# Antibody variants against dihydroneopterin aldolase

The target is dihydroneopterin aldolase from candidate division MSBL1.

Target sequence (residues written without a prefix): MPKNPQEDPAKEHFDSNTTDRERAIFEGAITLGAIYHQFVGAPIHDPKVLERAMEKTATAQPFTESAEVKITSDSGKKEPPYEYPELTGKMLEIGILAKYGEAQVELGMQYVPELDYPLMFIKTLNP

Starting antibody Fv (H: for heavy, L: for light, each chain numbered sequentially): VH: QVQLVQSGAEVKKPGASVKVSCKAFGYTFNSYLIHWVRQAPGQGLEWVGWIYPIIDISNYAQKFQGRVTMTRDTSISTAYMELSRLRSDDTAVYYCARENVSHRSLDIWGQGTMVTVSS VL: DIQMTQSPSSVSASVGDRVTIACRASESIGTNLNWYQQRPGKAPQLLIYAASSLQSGVPSRFSGSGSGTDFTLTINSLQPEDFATYYCQQDKGSTSTFGGGTKLEIK

Predicted structure:
């Protein structure tokens, strides 16, 4: 996985005015959106294993340094043959740490009850 | 009681494919990641990849990208690894192993499947 | 990828000896390091997880230490069943890497 601009073969495809911070935000946002949409709807057999799978999938992406996923669900286990609950945005808190060059950013996702929305956002910017 | 049982040894020619199976017993298959690890004769352990069986998501070591496919059949608690375009240096014992997510370690290993690639 | 360098590649020792095996990561992996024992002709078995935590059923003569990039497996008072090959494994991110192994042989 490329970790810095000098080893990035894709750099030439980005506008020359793109800062390292802007690149880190872009990469972090793609990772966050990708794992959210890949995993929403998955049956929750064990939330800790699902968290682990999401984190590992995220860190496989370029420029994603680490990921933290927390699933808070009503663990309303159902008797067979009933279905397990499915992962929804309301259950998720996600943190993505992206790095490009010296730039380091954290992207987040959490359900915001007053908005009724699983919001994705820039949590922290470090130069 | 908890165990992973793998399919039998295979002999293949270069350019062929092999599909190794790994059947789980004594635990809830869908609640764990499965890793594949190989070992060439006289050599060390080499990680191939992992699969999360519930939604069929996997990740592979870069060396194997494009040649390996990990799948599963949750109805029979079985994981599969298929390796294509085989060459002589793919000769190895292939292991499946279960990840204990709390410990982030491979706590249960299959017995291994010898795959021999020879002309 | 994170490279894991294991040393020595082999060691000869006698029953009752104390042996130390080293493992170094190419970048910090925190405590995300596991140790495995592999006896000839057998699958690997987990000894130590999270750098220093002993797997259930593993004798207390085994211990692990370290964090960051430098890790050590120690075997106190070797027993006949300890003559095997030992591997470290990092599992920090999406991929995993094993060390090259250390073969422990009877002197």
């Amino acid at each position: 996985m490329p970790k810095n601009p000098q080893e990035d073969p894709a750099k030439e495809h980005f506008d020359s005015n793109t800062t390292d911070r802007e690149r880190a935000i872009f990469e972090g946002a793609i990772t966050l959106g990708a794992i959210y949409h890949q995993f929403v709807g998955a049956p929750i057999h064990d939330p800790k294993v699902l968290e682990r799978a999401m984190e590992k999938t995220a860190t496989a992406q370029p420029f994603t340094e680490s990921a933290e996923v927390k699933i808070t669900s009503d663990s309303g286990k159902k008797e067979p043959p009933y279905e397990y609950p499915e992962l929804t945005g309301k259950m998720l808190e996600i943190g993505i740490l992206a790095k490009y060059g010296e730039a380091q950013v954290e992207l987040g996702m959490q359900y915001v009850p007053e908005l009724d929305y699983p919001l994705m956002f820039i949590k922290t910017l470090n130069p | 009681q908890v165990q992973l049982v793998q399919s039998g040894a295979e002999v293949k020619k270069p350019g062929a494919s092999v599909k190794v199976s790994c059947k789980a017993f004594g635990y809830t298959f869908n609640s764990y990641l499965i890793h594949w690890v190989r070992q060439a004769p006289g050599q060390g352990l080499e990680w191939v990849g992992w699969i999360y069986p519930i939604i069929d998501i996997s990740n592979y070591a870069q060396k194997f990208q494009g040649r390996v496919t990990m799948t599963r059949d949750t109805s029979i608690s079985t994981a599969y690894m298929e390796l294509s375009r085989l060459r002589s240096d793919d000769t190895a014992v292939y292991y499946c192993a279960r990840e204990n997510v709390s410990h982030r370690s491979l706590d249960i290993w299959g017995q291994g499947t010898m795959v021999t690639v020879s002309s | 990828d994170i490279q894991m360098t294991q040393s020595p590649s082999s060691v000869s020792a006698s029953v009752g000896d104390r042996v130390t095996i080293a493992c170094r990561a190419s970048e910090s992996i925190g405590t995300n390091l596991n140790w495995y024992q592999q006896r000839p002709g057998k699958a690997p078995q987990l000894l130590i997880y999270a750098a220093s935590s002993l797997q259930s059923g593993v004798p207390s003569r085994f211990s692990g230490s370290g964090s960051g990039t430098d890790f050590t497996l120690t075997i106190n008072s070797l027993q006949p069943e300890d003559f095997a090959t030992y591997y470290c494994q990092q599992d920090k991110g999406s991929t995993s890497t094993f060390g090259g192994g250390t073969k422990l042989e009877i002197k």

All structures and outcomes here are computed rather than measured, with each effect judged by how a predicted interface scores.

## The CDR-H2 contact patch

Q: Round 1 makes H:I54L/H:I57F in the starting design, the first parent. H:I54 rests against target P43 and H45, and H:I57 against Q38 and F39. How does the variant compare?

A: Predicted binding is weaker, so the parent stays. H:L54 keeps P43 but loses H45, while H:F57 adds T57. Nearby, H:I55 shifts from A42 to P43, and H45 trades its contact with H:N30 for a hydrogen bond to H:S31. The new shapes may disturb the patch, though neither mutation can be blamed individually.

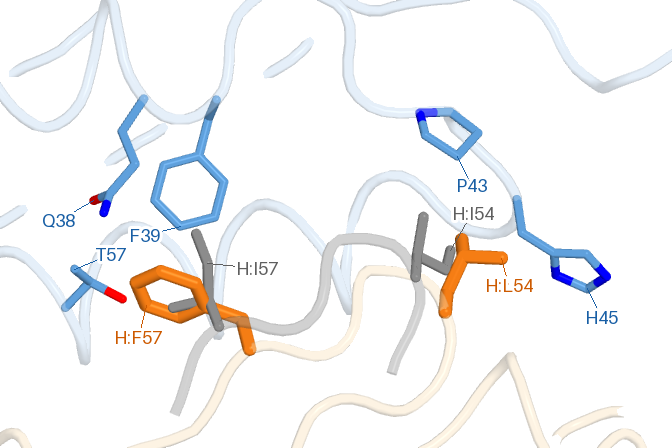
H:I54L/H:I57F near Q38, F39, P43, H45 and T57, with old side chains in gray, new ones in orange and target residues in blue. The close-ups each come from a single predicted structure, whose polar contacts are dashed; a bond that most other predictions lack is treated as absent in the text.

Q: H:W50 lies against target K56, and H:N59 only grazes A60. What does H:W50Y/H:N59W do in round 2?

A: It underperforms badly in silico and is dropped. No reliable bound arrangement emerges, so contacts cannot explain the result or separate the two mutations.

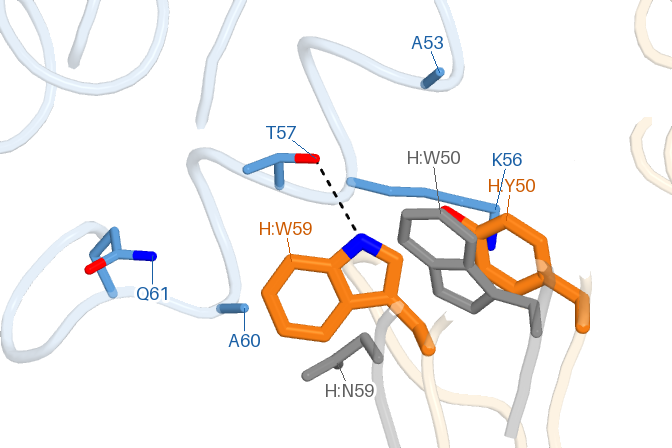
H:W50Y/H:N59W with target A53, K56, T57, A60 and Q61.

Q: Round 3 tries H:I55L, where the isoleucine meets target F39 and A42. Does moving the side chain's branch matter?

A: Predicted binding is about the same, and the parent is retained. Leucine touches the same residues, suggesting that this nonpolar spot accepts either shape.

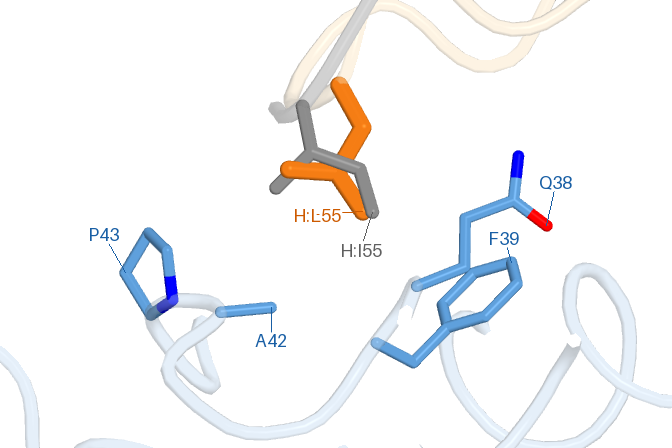
H:I55L beside target Q38, F39, A42 and P43.

## The heavy-chain loops, from target F39 to K56

Q: H:S31, in CDR-H1, sits at the fringe of target D46 and V49. What follows from H:S31I in round 4?

A: The variant is predicted to bind worse and is set aside. H:I31 settles against H45, while H:N30 loses its contact there. The bulkier side chain may simply displace a neighbor at an edge better suited to a small polar residue.

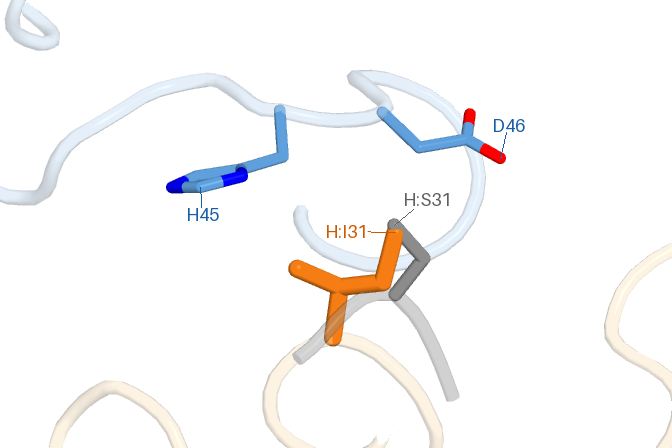
H:S31I with target H45 and D46.

Q: Round 5 combines H:L33I/H:S102D. H:L33, in CDR-H1, touches target K56, while H:S102, in CDR-H3, has no consistent partner. How does the pair fare?

A: It outperforms the parent in silico and takes its place. H:I33 reaches R52 and A53 as well as K56, and H:D102 forms a salt bridge with K48. H:N59 also settles on A60, while L:G93 loses its backbone hydrogen bond to K56. Broader packing and an added negative charge both plausibly suit this lysine- and arginine-bearing helix, but their separate contributions are unknown.

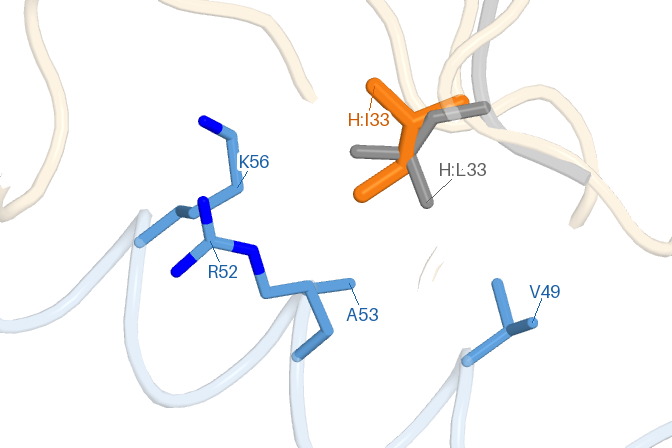
H:L33I with target V49, R52, A53 and K56.

Q: Round 6 introduces H:I55Y in CDR-H2. What happens when a ring replaces the isoleucine lying against target F39 and A42?

A: Predicted binding is far weaker, and H:I55 stays. The complex cannot be modelled with confidence. Since leucine is tolerated here, tyrosine may be too large or too polar for the space.

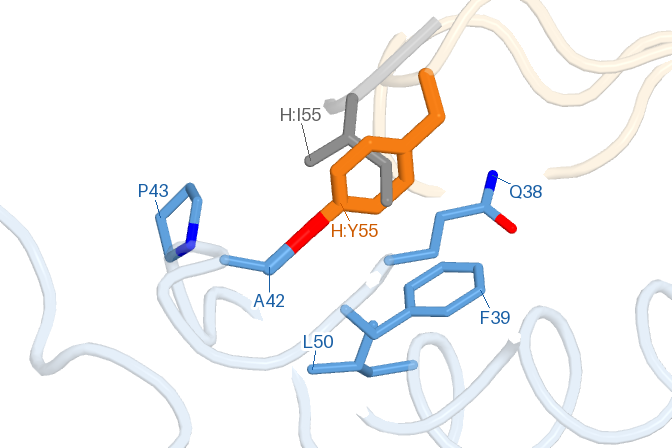
H:I55Y among target Q38, F39, A42, P43 and L50.

## Charged residues in CDR-H3 and CDR-L1

Q: H:R104 forms a salt bridge with target E55 but also leans on the like-charged R52. What is the effect of H:R104K in round 7?

A: The two designs are about level by the score, so arginine remains. H:K104 still lies against R52 and lacks the E55 bridge. A bridge from H:E99 to K56 also disappears, as does a like-charge approach between L:E27 and E65. These changes may offset each other, or the bridges may contribute little.

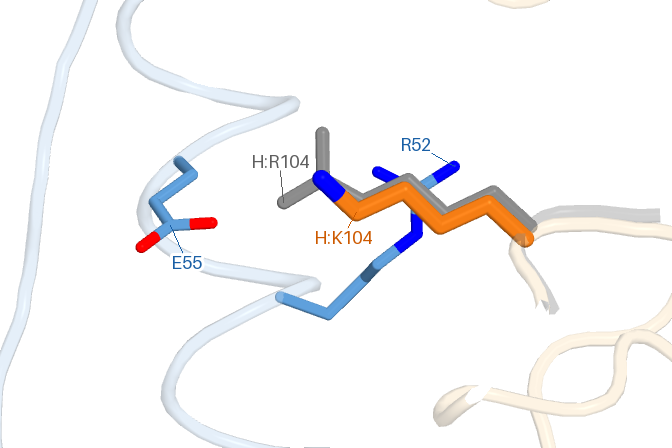
H:R104K beside target R52 and E55.

Q: L:E27 sits near target E65, another negative charge. Round 8 shortens it with L:E27D. What changes?

A: Predicted binding hardly moves, and the mutation is not kept. L:D27 has no lasting contact with the target, which suggests that any repulsion from E65 is minor.

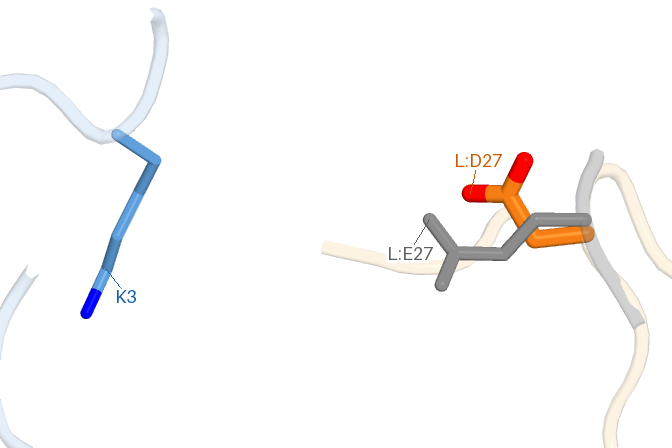
L:E27D with target K3.

## Packing along the helix, from target V49 to K56

Q: H:I33 covers target R52, A53 and K56. How does the polar replacement H:I33N perform in round 9?

A: It is inferior by the score, so the parent stands. H:N33 only brushes V49 and R52. The light chain also loses the L:K92 salt bridge to E65 and the L:S94 hydrogen bond to the K56 backbone. Asparagine probably lacks the nonpolar surface needed to seat the antibody on this helix.

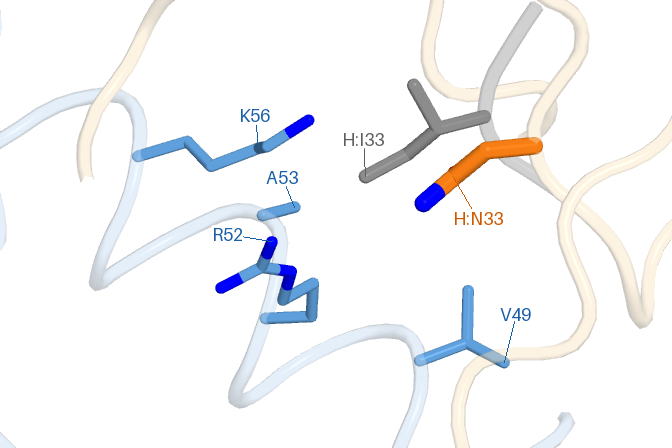
H:I33N facing target V49, R52, A53 and K56.

Q: Round 10 puts a longer amide at that position with H:I33Q. How does it compare with isoleucine's packing on R52, A53 and K56?

A: The mutation is predicted to weaken binding greatly and is discarded. H:Q33 touches K56 and hydrogen-bonds to it, but no longer covers R52 or A53. Meanwhile, L:D91 loses its salt bridge to K56, and H:Y52 leaves F39. The new hydrogen bond apparently cannot repay the lost packing and charge pairing.

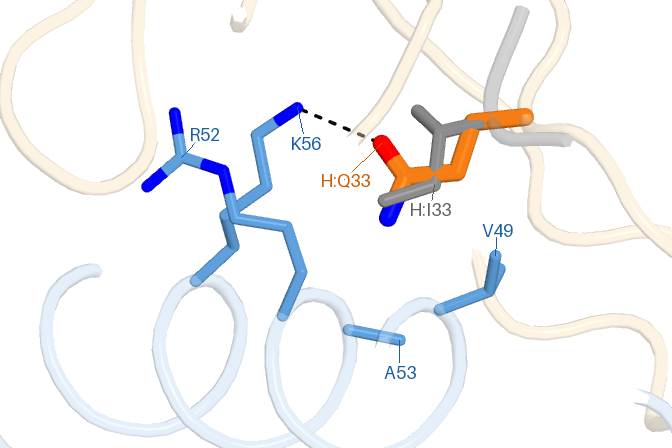
H:I33Q facing target V49, R52, A53 and K56.

Q: H:Y32 makes only glancing contact with target V49. What comes of removing its hydroxyl through H:Y32F in round 11?

A: The variant roughly matches the parent in silico and is not carried forward. H:F32 skims V49 in the same way, so the hydroxyl seems to matter little.

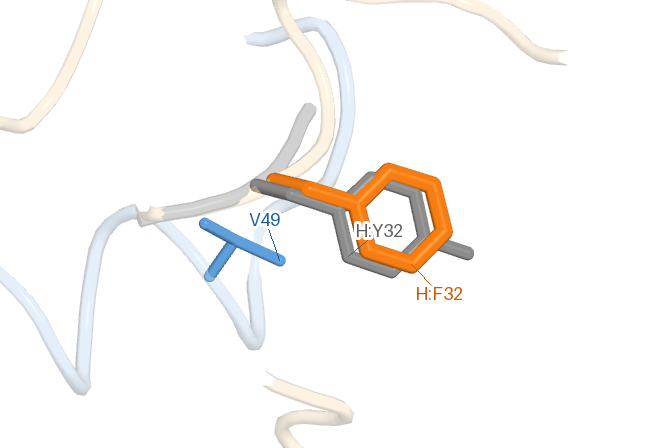
H:Y32F near target V49.

Q: H:Y52, in CDR-H2, nestles among target F39, V49, L50 and A53. Round 12 enlarges its ring with H:Y52W. What is the result?

A: The design is predicted to bind far worse, and tyrosine stays. H:W52 meets the same residues, so the contacts alone do not explain the drop. The larger ring may fit poorly in a space that suits tyrosine.

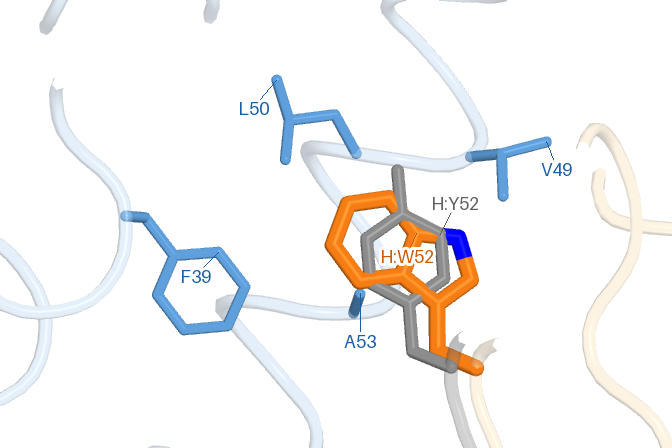
H:Y52W among target F39, V49, L50 and A53.

## The CDR-H2 turn

Q: H:D56 has no regular contact with the target. What does H:D56G do in round 13?

A: Predicted binding is stronger, and this variant becomes the parent. H:G56 has no steady partner either, and H:N59 slips off A60, so contacts offer no explanation. Glycine may allow a backbone turn that better positions H:I55 and H:I57, or removing the charge may help.

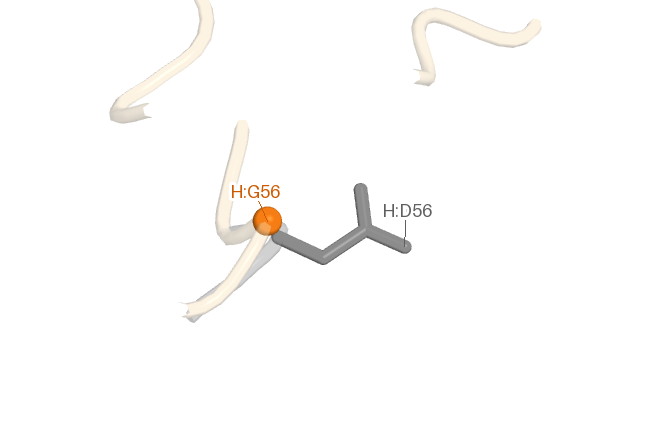
H:D56G, with no target residue close enough to be drawn.

Q: Round 14 repeats H:I55L, now next to H:G56. The isoleucine still rests on target F39 and A42. Does the new neighbor alter the answer?

A: Predicted binding is again essentially unchanged, and isoleucine is kept. H:L55 preserves the same contacts, consistent with a site that takes either medium-sized aliphatic residue.

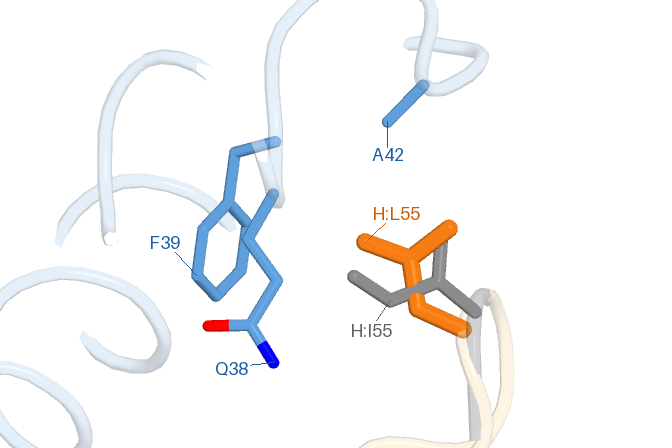
H:I55L beside target Q38, F39 and A42.

Q: In round 15, H:I54P replaces the isoleucine that touches target P43 and H45. How does proline fare in this loop?

A: It is superior by the score and is carried forward. H:P54 keeps H45 and gives up P43, so added contact is not the reason. Proline restricts the backbone and may hold the turn in a favorable shape, something neither isoleucine nor leucine would enforce.

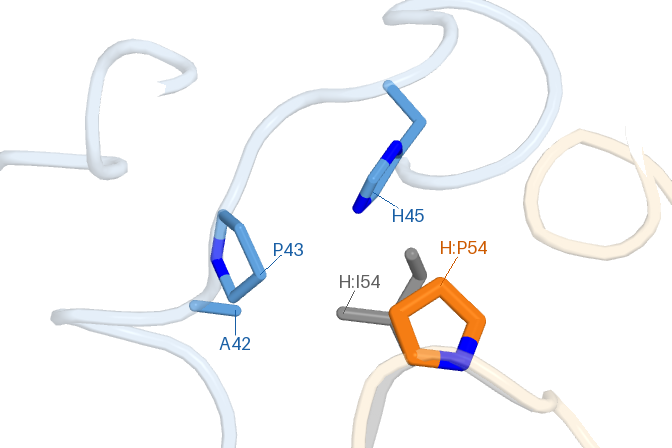
H:I54P with target A42, P43 and H45.

## The whole interface

The best design carries H:L33I/H:I54P/H:D56G/H:S102D. It is predicted to bind far better than the starting design, and its interface is modelled with confidence.

Final sequence: VH: QVQLVQSGAEVKKPGASVKVSCKAFGYTFNSYIIHWVRQAPGQGLEWVGWIYPPIGISNYAQKFQGRVTMTRDTSISTAYMELSRLRSDDTAVYYCARENVDHRSLDIWGQGTMVTVSS VL: DIQMTQSPSSVSASVGDRVTIACRASESIGTNLNWYQQRPGKAPQLLIYAASSLQSGVPSRFSGSGSGTDFTLTINSLQPEDFATYYCQQDKGSTSTFGGGTKLEIK

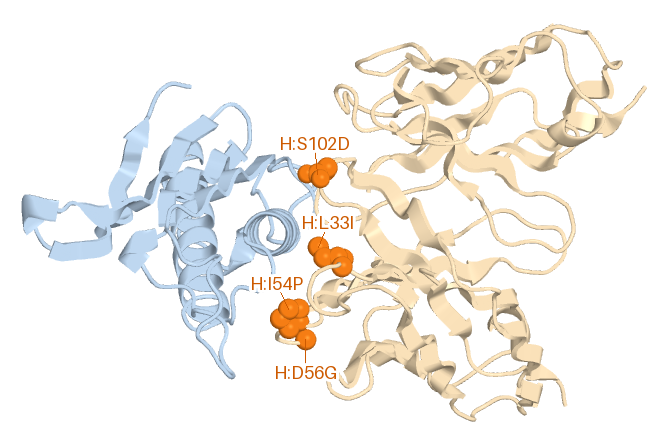
The final complex, with the target in pale blue, the binder in pale orange and side chains that differ from the start as orange spheres.

## What this target wants from a binder

The predictions favor a closely fitted nonpolar center. Isoleucine at H:33 lies along target V49, R52, A53 and K56, and tyrosine at H:52 sits among F39, V49, L50 and A53. Isoleucine or leucine at H:55 covers F39 and A42. H:W50, H:I57 and H:V101 complete the packing, although none is tested alone. In the CDR-H2 turn, proline at H:54 and glycine at H:56 are preferred, probably for their effect on loop shape.

Around that center, the favored design meets the helix's positive charges with acidic residues: H:D102 pairs with K48, while H:E99 and L:D91 pair with R52 and K56. L:K92 bridges to E65, and L:S94 hydrogen-bonds to K56 and T59. The conservative swaps at H:32, H:104 and L:27 make little difference.

The predictions argue against polar amides at H:33 and against extra bulk in the form of isoleucine at H:31, tryptophan at H:52 or tyrosine at H:55. They also disfavor the pairs H:I54L/H:I57F and, especially, H:W50Y/H:N59W.